# Side-chain recognition between a minibinder and uroporphyrinogen-III synthase

The starting design was a helical minibinder of 84 residues, set against uroporphyrinogen-III synthase from Polynucleobacter. All structures and effects on binding described here were computational predictions, not measurements.

Target sequence: MAQIVLTRPLGQSMRLGELLAQQLPELKQIQLPLLSIVPNESPQDAKRLQELLPNIHLAVFVSPNAIECTMRLLKADWPTTVPIAVVGGGSVEALERRGITVDNGYQIYYPKEPENWDSEGLWAELKKVSVHWANQHILFLKGAGGRAWLSEQLLREGAQIHHLETYRRVPLSKDAPVWQLLKTVSPEETACLMTSSEGVRHMTDVLKEMQPWGQEWLNLATMICSHPRIAQTAKELGFKKVECCNAGDNQLVLASQRWIQQLK

Starting binder: GLLKELKKIVEEQSPEEMKVIEEIAKEYGFDEKEKGILLEEIKESKNMKELIEKLAEKTDKTIEDLEDFFFPLEEALHELKKRQ

Predicted structure:
């Protein structure tokens, strides 16, 4: 039976999967999240976040993914009593999409000048807001790894620094069970919806480690790519059946419809 | 800021710092052509907003993807300075 492989991170695949189920219910859907933002879903860390927030004087979200994954972990509205600091305009927009705005009672700090959209610019903004960081409890909400440079500046001022890792960037393991599922389906009857060149490269790396089965997939599966750059990458890496469509969920559904019509 | 530092690194071709830029870019999905675009736009852009917007136009990355990229890049460059 024909299959569509969805390669986006799982949190980004829901609407596309719903549209495909509505418009192409005969296609089996396979989730192959080649590159994922994996949210922290630990009940222990959720409890820790809830216990920390009443005593936090400032929360720093280091990225848009930190915002999304923190709100997912918290499962409640962000309290208006905890000011927010972010580094740039993409994070401000992510807050606004969640109704977290000054007009709604939140305190939000970020470098106003676009040339200062970095950690040094945020530090400069925070120094304008307060000259006394001693004994302030500052929560850094970030991805896995390292200490933030900004946290070191605040620590030198006497702040109490708390870190919570709210997500990881994870390439799909070559040992993930879904690769074995793909060995049970016919690549000639399979299309993969590719939305990033990094995803194409990772899939190719895994397929090349799984010879000779991987070469059958390079030759026979269809790559439906949502950007000419992605399509070019797929062709250069050895995929023989590459199609291109415009970006967006509706365009991917239309391309899938065209593909299955040609197959049958 | 970060952009001024990146411009200096790219202009001077500082080996350890260039290696950090290239390694983090690879980790965040820049292929060889996109690495070239990144280095050119670092030289050409006036500020971080313009850099991010031009990269979003010329690569398959969103503004959110690029903000997620520049944060660990900045961290890695700060860490390298500490060790020098």
């Amino acid at each position: 039976m024909a299959q569509i492989v969805l390669t986006r991170p799982l949190g980004q695949s829901m609407r596309l999967g719903e549209l495909l189920a509505q418009q192409l219910p005969e296609l089996k859907q396979i989730q192959l999240p080649l590159l994922s933002i994996v949210p922290n879903e630990s009940p222990q860390d959720a409890k820790r976040l809830q216990e920390l927030l009443p005593n936090i004087h400032l929360a720093v979200f280091v990225s848009p993914n930190a915002i999304e994954c923190t709100m997912r972990l918290l499962k409640a509205d962000w309290p208006t009593t905890v000011p927010i600091a972010v580094v740039g305009g993409g994070s401000v927009e992510a807050l606004e999409r969640r109704g977290i705005t000054v007009d709604n009672g939140y305190q939000i700090y970020y470098p106003k000048e676009p040339e200062n959209w970095d950690s040094e610019g945020l530090w400069a903004e925070l120094k304008k807001v307060s000259v006394h960081w001693a004994n302030q409890h500052i929560l850094f909400l970030k991805g896995a790894g390292g200490r933030a440079w900004l946290s070191e500046q605040l620590l030198r001022e006497g702040a109490q620094i708390h870190h919570l890792e709210t997500y990881r960037r994870v390439p799909l393991s070559k040992d993930a069970p879904v690769w074995q599922l793909l060995k049970t389906v016919s690549p000639e009857e399979t299309a993969c919806l590719m939305t990033s060149s990094e995803g194409v490269r990772h899939m190719t790396d895994v397929l090349k480690e799984m010879q000779p089965w991987g070469q059958e997939w390079l030759n026979l599966a269809t790559m439906i790519c949502s950007h000419p750059r992605i399509a070019q990458t797929a062709k250069e890496l050895g995929f023989k059946k590459v199609e291109c469509c415009n970006a967006g969920d509706n365009q991917l559904v239309l391309a899938s419809q065209r593909w299955i019509q040609q197959l049958k | 800021g970060l952009l001024k530092e990146l411009k200096k690194i790219v202009e001077e071709q500082s080996p350890e710092e260039m290696k950090v830029i290239e390694e983090i870019a690879k980790e965040y999905g820049f292929d060889e052509k996109e690495k070239g675009i990144l280095l050119e736009e670092i030289k050409e852009s006036k500020n971080m907003k313009e850099l991010i917007e031009k990269l979003a136009e010329k690569t398959d990355k969103t503004i959110e993807d690029l903000e997620d990229f520049f944060f660990p890049l900045e961290e890695a460059l700060h860490e390298l300075k500490k060790r020098q």

Helix 5 supplied most of the interface. Its E67, D68, E74 and E75 hydrogen-bonded at the starts of target helices, where exposed backbone NH groups suit carboxylates. Binder E64 and K82 formed salt bridges with target R97 and E152, respectively, and binder F71 lay against target V62. From helix 4, binder M48 and K49 leaned on target W117.

## Trial 1: G1S+E5S

With G1S+E5S, the modelled interface improved, and the variant became the incumbent, the design on which further substitutions were made. At the binder's N-terminus, G1 had only grazed target D118 and E120, whereas S1 formed a backbone hydrogen bond to E120. In helix 1, S5 made no lasting contact but removed a carboxylate from beside that same glutamate. The new bond, reduced repulsion or both may have helped.

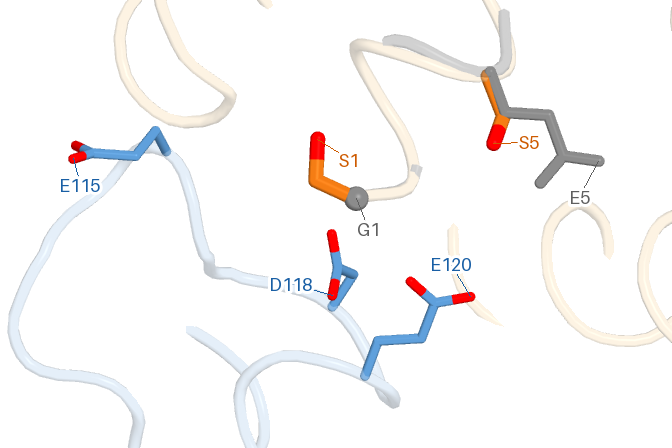
G1S+E5S near target E115, D118 and E120, with old side chains gray, new ones orange and target residues blue. In every panel, a dashed line is a polar contact in that particular model; the text counts only contacts that most of the models share.

## Trial 2: E74Q

E74Q made the modelled interface deteriorate sharply. Binder E74, in helix 5, had hydrogen-bonded to the side chain of target S119 and the backbone of S119 and E120. The glutamine variant could not be placed reliably. A charged acceptor at this helix start apparently mattered more than relief from the nearby target acids D118 and E120.

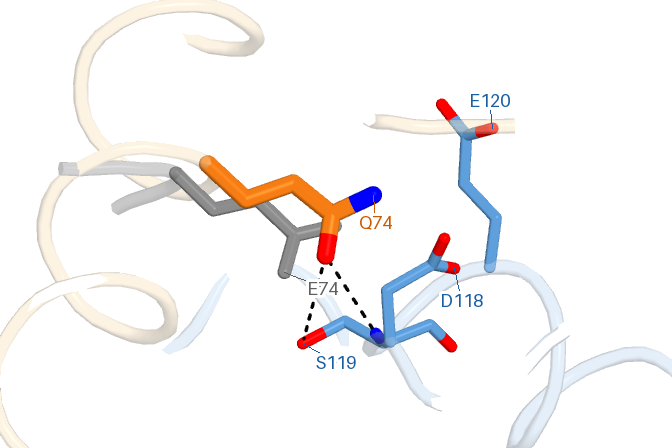
E74Q beside target D118, S119 and E120.

## Trial 3: D31N+M48Q

The modelled interface deteriorated greatly under D31N+M48Q. Binder loop residue D31 had paired with target R201 and R229, while binder M48 had rested on target W117 and shared a backbone hydrogen bond with P114. No dependable binding arrangement emerged. Neutralizing the aspartate or putting a polar amide against tryptophan could each have been costly.

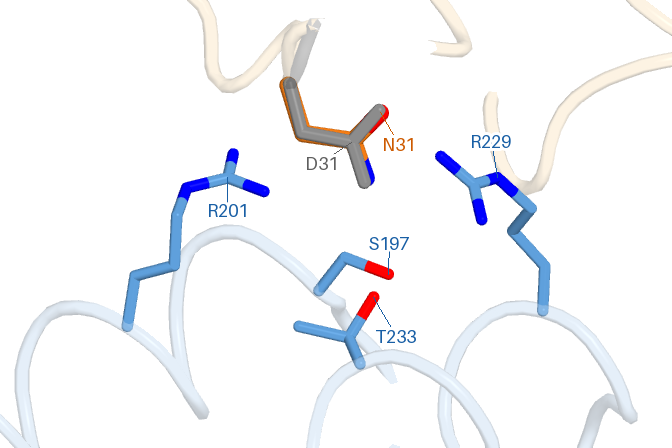
D31N, overlaid on the earlier design's pose, with target S197, R201, R229 and T233.

## Trial 4: T59S+E79I

T59S+E79I brought a large deterioration in the modelled interface. Binder T59, in a loop, had only brushed target H227. Binder E79, in helix 5, had formed a salt bridge with target R147, though it also lay near the acidic E152. Isoleucine could not keep that bridge, but the variant's placement was uncertain and neither substitution was tested alone.

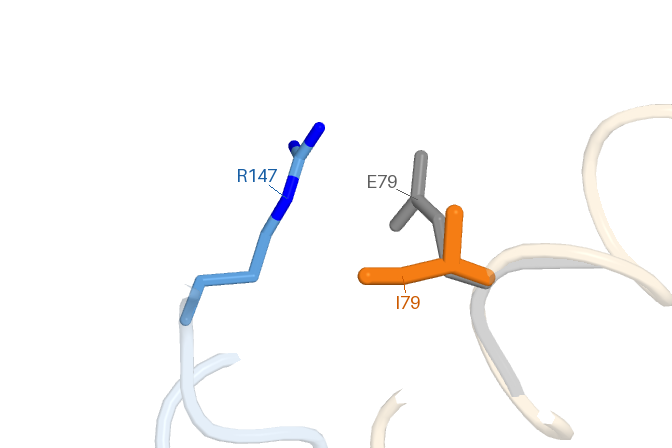
E79I, overlaid on the earlier design's pose, with target R147.

## Trial 5: E75M+H78K

After E75M+H78K, the modelled interface deteriorated severely. Both original helix 5 residues had lain against target W149, and binder E75 had also hydrogen-bonded to its backbone and touched target A148. Methionine is a poor replacement for such an acceptor, and lysine lacks histidine's flat ring. Either loss might explain why the variant found no convincing position.

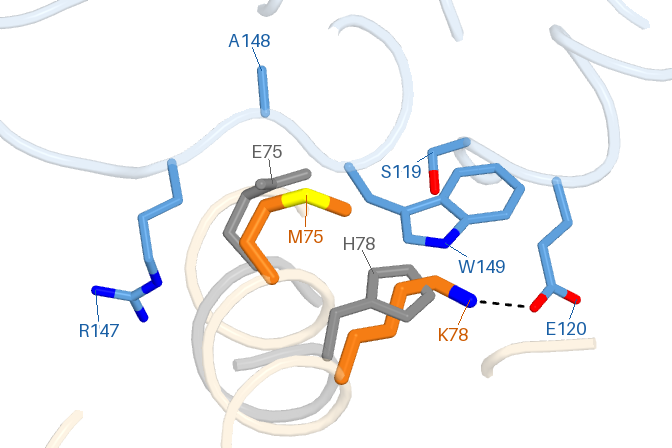
E75M+H78K among target S119, E120, R147, A148 and W149.

## Trial 6: K82R

K82R improved the modelled interface and was carried into the incumbent. Near the end of binder helix 5, arginine kept the lysine's salt bridge to target E152 and remained close to target R147. Elsewhere, binder E27 gained a backbone hydrogen bond to target R169, binder E79 no longer sat near target E152, and some packing on target E115 and D118 disappeared. The broader guanidinium group may have suited the carboxylate better, although the local contacts were of the same kind.

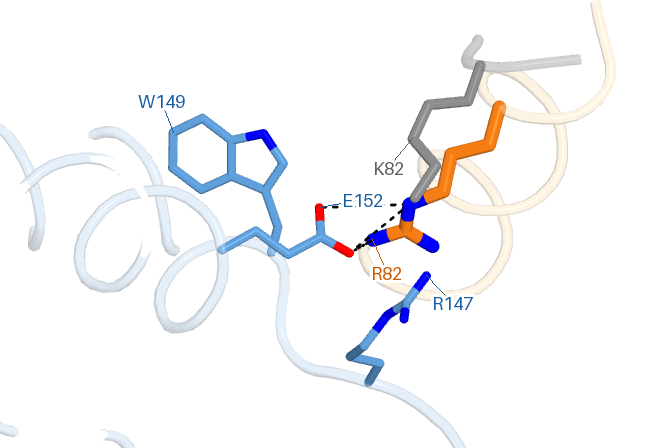
K82R with target R147, W149 and E152.

## Trial 7: E64Y

On introducing E64Y, the modelled interface deteriorated markedly. Binder E64, in helix 5, had nestled against target P64 and G90 while pairing with R97. Tyrosine retained the proline contact and hydrogen-bonded to the arginine, but lost the glycine contact and the ion pair. Packing around binder helix 4 also changed. A neutral hydrogen bond seemed an inadequate replacement for the salt bridge.

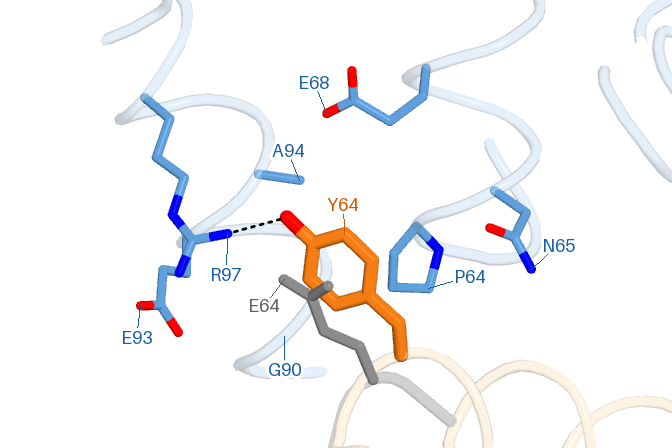
E64Y amid target P64, N65, G90, E93, A94 and R97.

## Trial 8: K33E

K33E caused the modelled interface to deteriorate steeply. In binder helix 3, K33 had faced the like charge of target R229. Glutamate turned this into a salt bridge, and binder E34 engaged the same arginine, so local chemistry did not explain the result. The cost may have arisen farther away, where binder M48, K49 and I52 lost packing against target D118, E115 and W117, respectively.

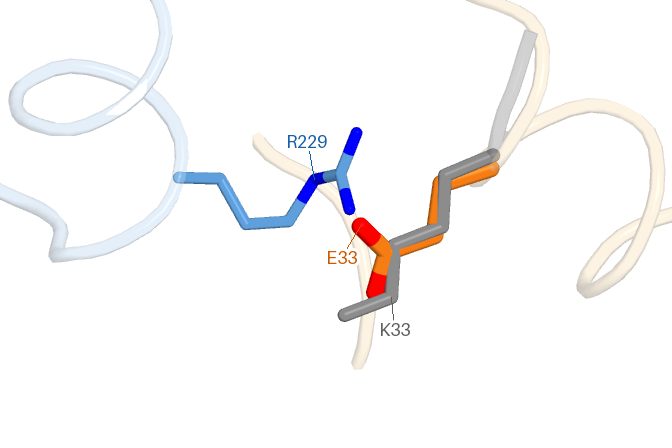
K33E next to target R229.

## Trial 9: E11K+H78Q

With E11K+H78Q, the modelled interface deteriorated substantially. Binder position 11, in helix 1, had no persistent target contact before or after, and binder Q78 lay against target W149 as the histidine had. These contacts left the outcome unexplained.

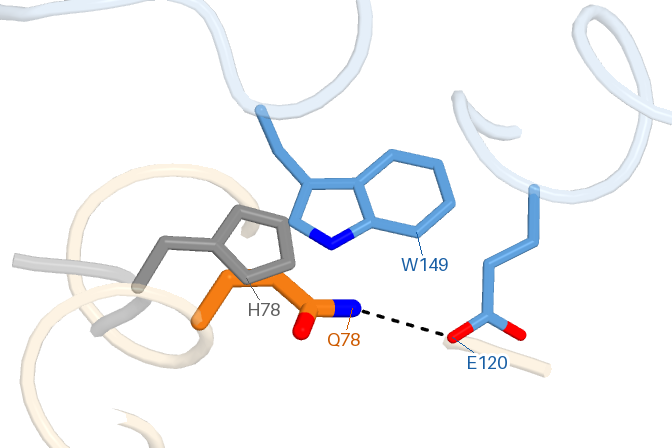
H78Q near target E120 and W149.

## Trial 10: E67G+R82A

A large deterioration of the modelled interface followed E67G+R82A. Binder E67 had accepted hydrogen bonds from the backbone of target G89, G90 and S91 and from the S91 hydroxyl. Glycine offered none of these and may also have loosened helix 5. Binder A82 gave up the salt bridge to target E152, and the binder shifted on the target. Both losses plausibly contributed.

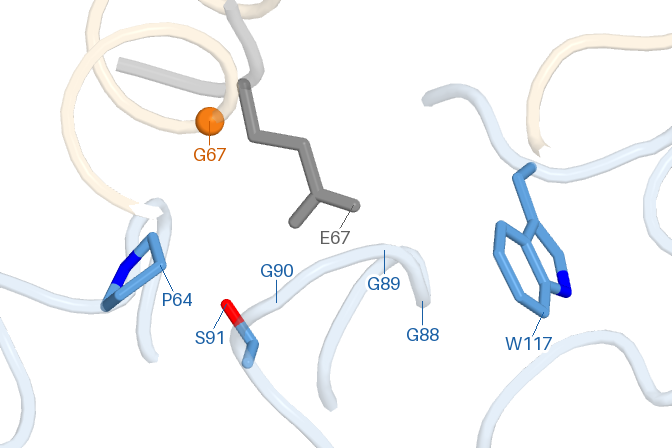
E67G with target P64, G88, G89, G90, S91 and W117.

## Trial 11: K26E+H78Q

Under K26E+H78Q, the modelled interface improved, and both substitutions entered the incumbent. In binder helix 2, K26 had scarcely reached target E198, whereas E26 formed a salt bridge with target R8 and rested against T195. Binder Q78 only skimmed target W149.

The binder also repositioned. Its E22 gained a hydrogen bond to target H227 and its F71 met target K142, while its E27 and Y28 lost their earlier contacts with target R169. Since H78Q had also appeared in the unsuccessful trial 9, the new ion pair was an attractive explanation, but K26E was never tested alone.

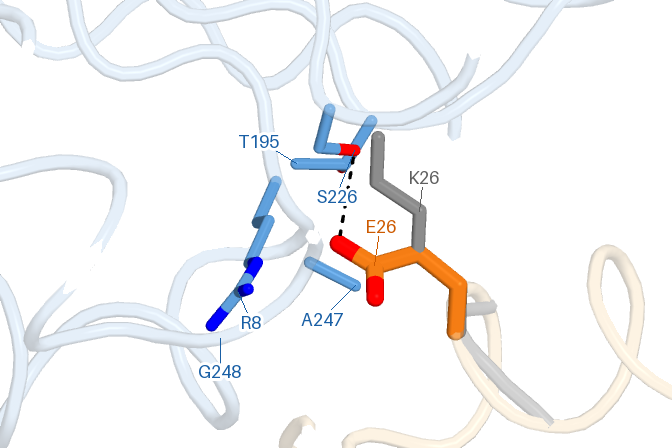
K26E, with the old binder overlaid on the new pose, near target R8, T195, S226, A247 and G248.

## Trial 12: E64D+D68Y

The modelled interface deteriorated heavily with E64D+D68Y. Binder D68 had hydrogen-bonded to target S63 and the backbone of N65, fitting closely against P64. Tyrosine replaced this compact acceptor with a bulky ring, while the shorter acid at binder position 64 may have struggled to reach target R97. The variant had no trustworthy placement in which to check either idea.

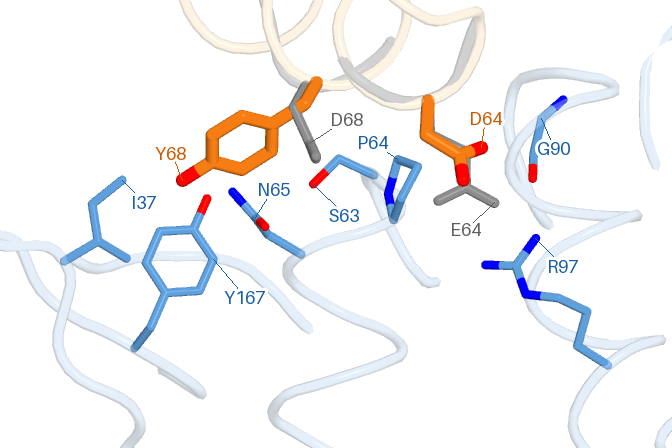
E64D+D68Y, overlaid on the earlier design's pose, around target S63, P64, N65, G90 and R97.

## Trial 13: R82Y

R82Y led to a pronounced deterioration of the modelled interface. Tyrosine preserved packing against target R147 and removed the like-charge pairing there, but forfeited the salt bridge to target E152. Binder M48 also lost contact with target N116. Together with trial 6, this suggested that a positive charge at binder position 82 was worth the neighboring repulsion.

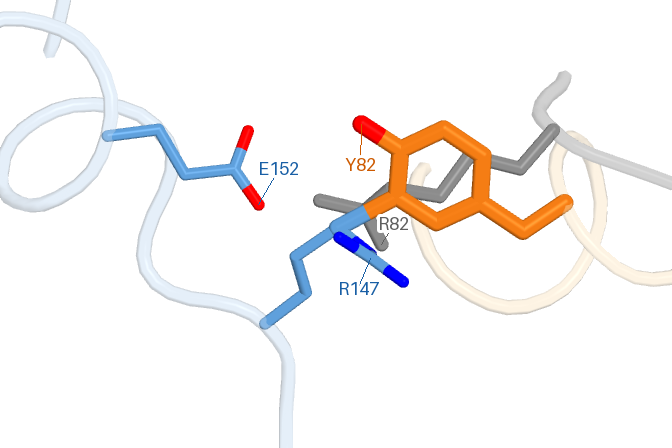
R82Y alongside target R147 and E152.

## Trial 14: E79R

With E79R, the modelled interface deteriorated. Binder E79 by now made only glancing contact with target R147, and arginine found no steady partner. Binder R82 also lost its packing against R147. Added positive charge may have made this already basic neighborhood less accommodating.

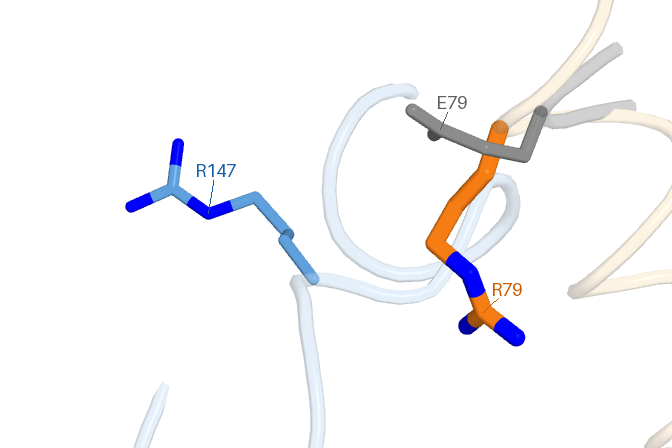
E79R near target R147.

## Trial 15: D68K+E79Q

D68K+E79Q made the modelled interface deteriorate drastically. Binder D68 had been an acceptor for target S63 and the N65 backbone, a role that lysine could not fill. Binder E79 had only marginal contact with target R147. The charge reversal at a target helix start was thus the likelier cause, though the substitutions were not separated and the variant's orientation remained unresolved.

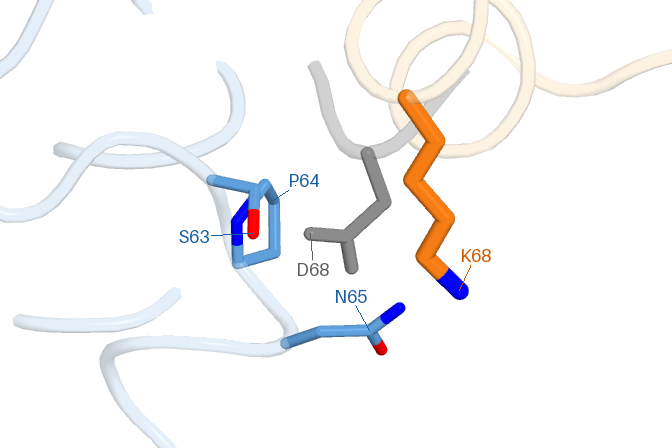
D68K beside target S63, P64 and N65.

## Trial 16: K49R+E75N

Following K49R+E75N, the modelled interface deteriorated greatly. In helix 4, binder R49 reproduced the lysine's backbone hydrogen bond and salt bridge with target E115, and its packing on E115 and W117. Binder E75 had paired with target K142 in the incumbent, whereas N75 merely grazed target R147. Binder F71 lost its contact with K142 too. The damage therefore appeared to center on that target lysine, although K49R could not be cleared.

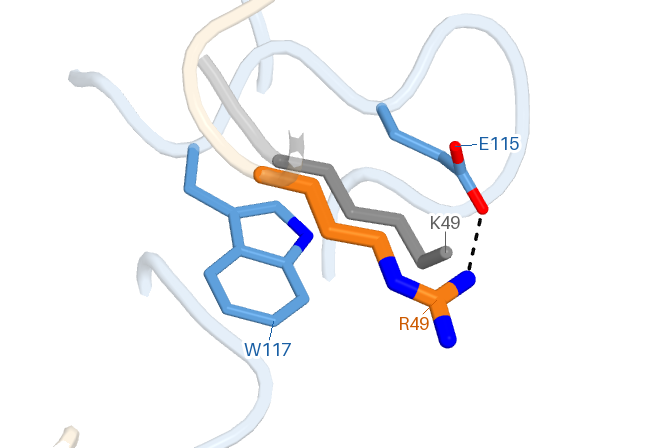
K49R with target E115 and W117.

## Trial 17: D31S

The modelled interface deteriorated with D31S. In the incumbent, binder loop residue D31 had formed a salt bridge with target R15 and lain against G248. Serine only brushed target A247, G248 and D249, and binder E22 lost its hydrogen bond to target H227. The acid had probably helped tether this side of the binder.

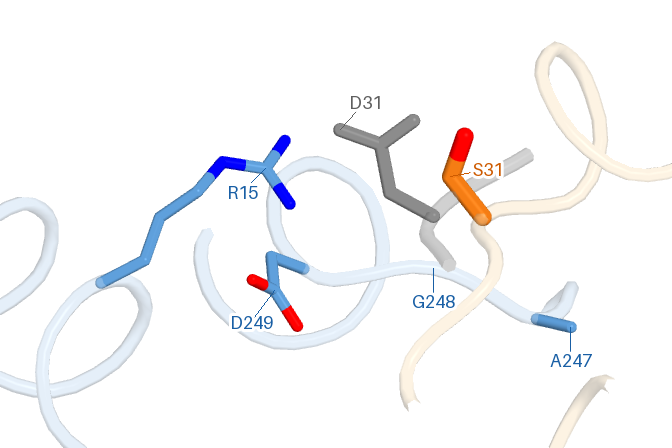
D31S near target R15, A247, G248 and D249.

## The resulting design

The best design was the incumbent from trial 11, carrying G1S+E5S+K26E+H78Q+K82R. Its modelled interface was confidently predicted and greatly improved over the start.

Final binder: SLLKSLKKIVEEQSPEEMKVIEEIAEEYGFDEKEKGILLEEIKESKNMKELIEKLAEKTDKTIEDLEDFFFPLEEALQELKRRQ

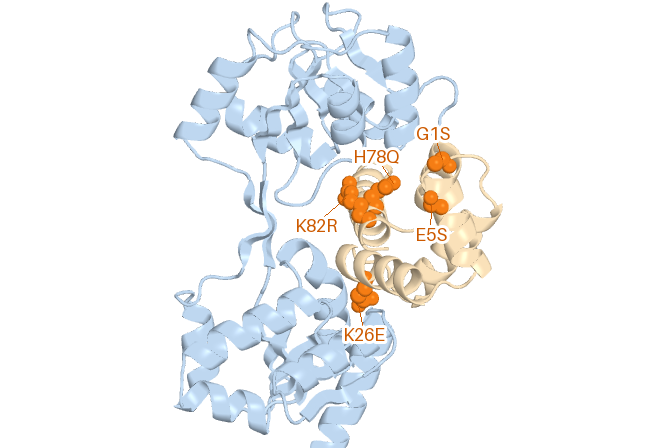
The whole final complex, with the target pale blue, the binder pale orange and side chains that differ from the start as orange spheres.

## What this target wanted from a binder

The predictions favored carboxylates along binder helix 5, aimed at the starts of target helices: E67 at target G89 to S91, D68 at target S63 to N65, and E74 at target S119. The evidence was cleanest for E74, where even glutamine fell far short.

They also favored surrounding ion pairs. Binder E64 met target R97, binder D31 met target R15, and binder R82, preferred over lysine and tyrosine, met target E152. Paired substitutions gave less direct support to binder E26 at target R8, binder E75 at target K142, and serines at binder positions 1 and 5 near target E120. Nonpolar packing came from binder M48 and I52 on target W117 and from binder F71 on target V62 and K142, though none was probed alone.

The predictions disfavored variants that neutralized or reversed the anchoring acids, replaced salt-bridging residues with tyrosine, or put arginine at binder position 79. They also disfavored glutamate at binder position 33, where a new salt bridge came with lost packing elsewhere.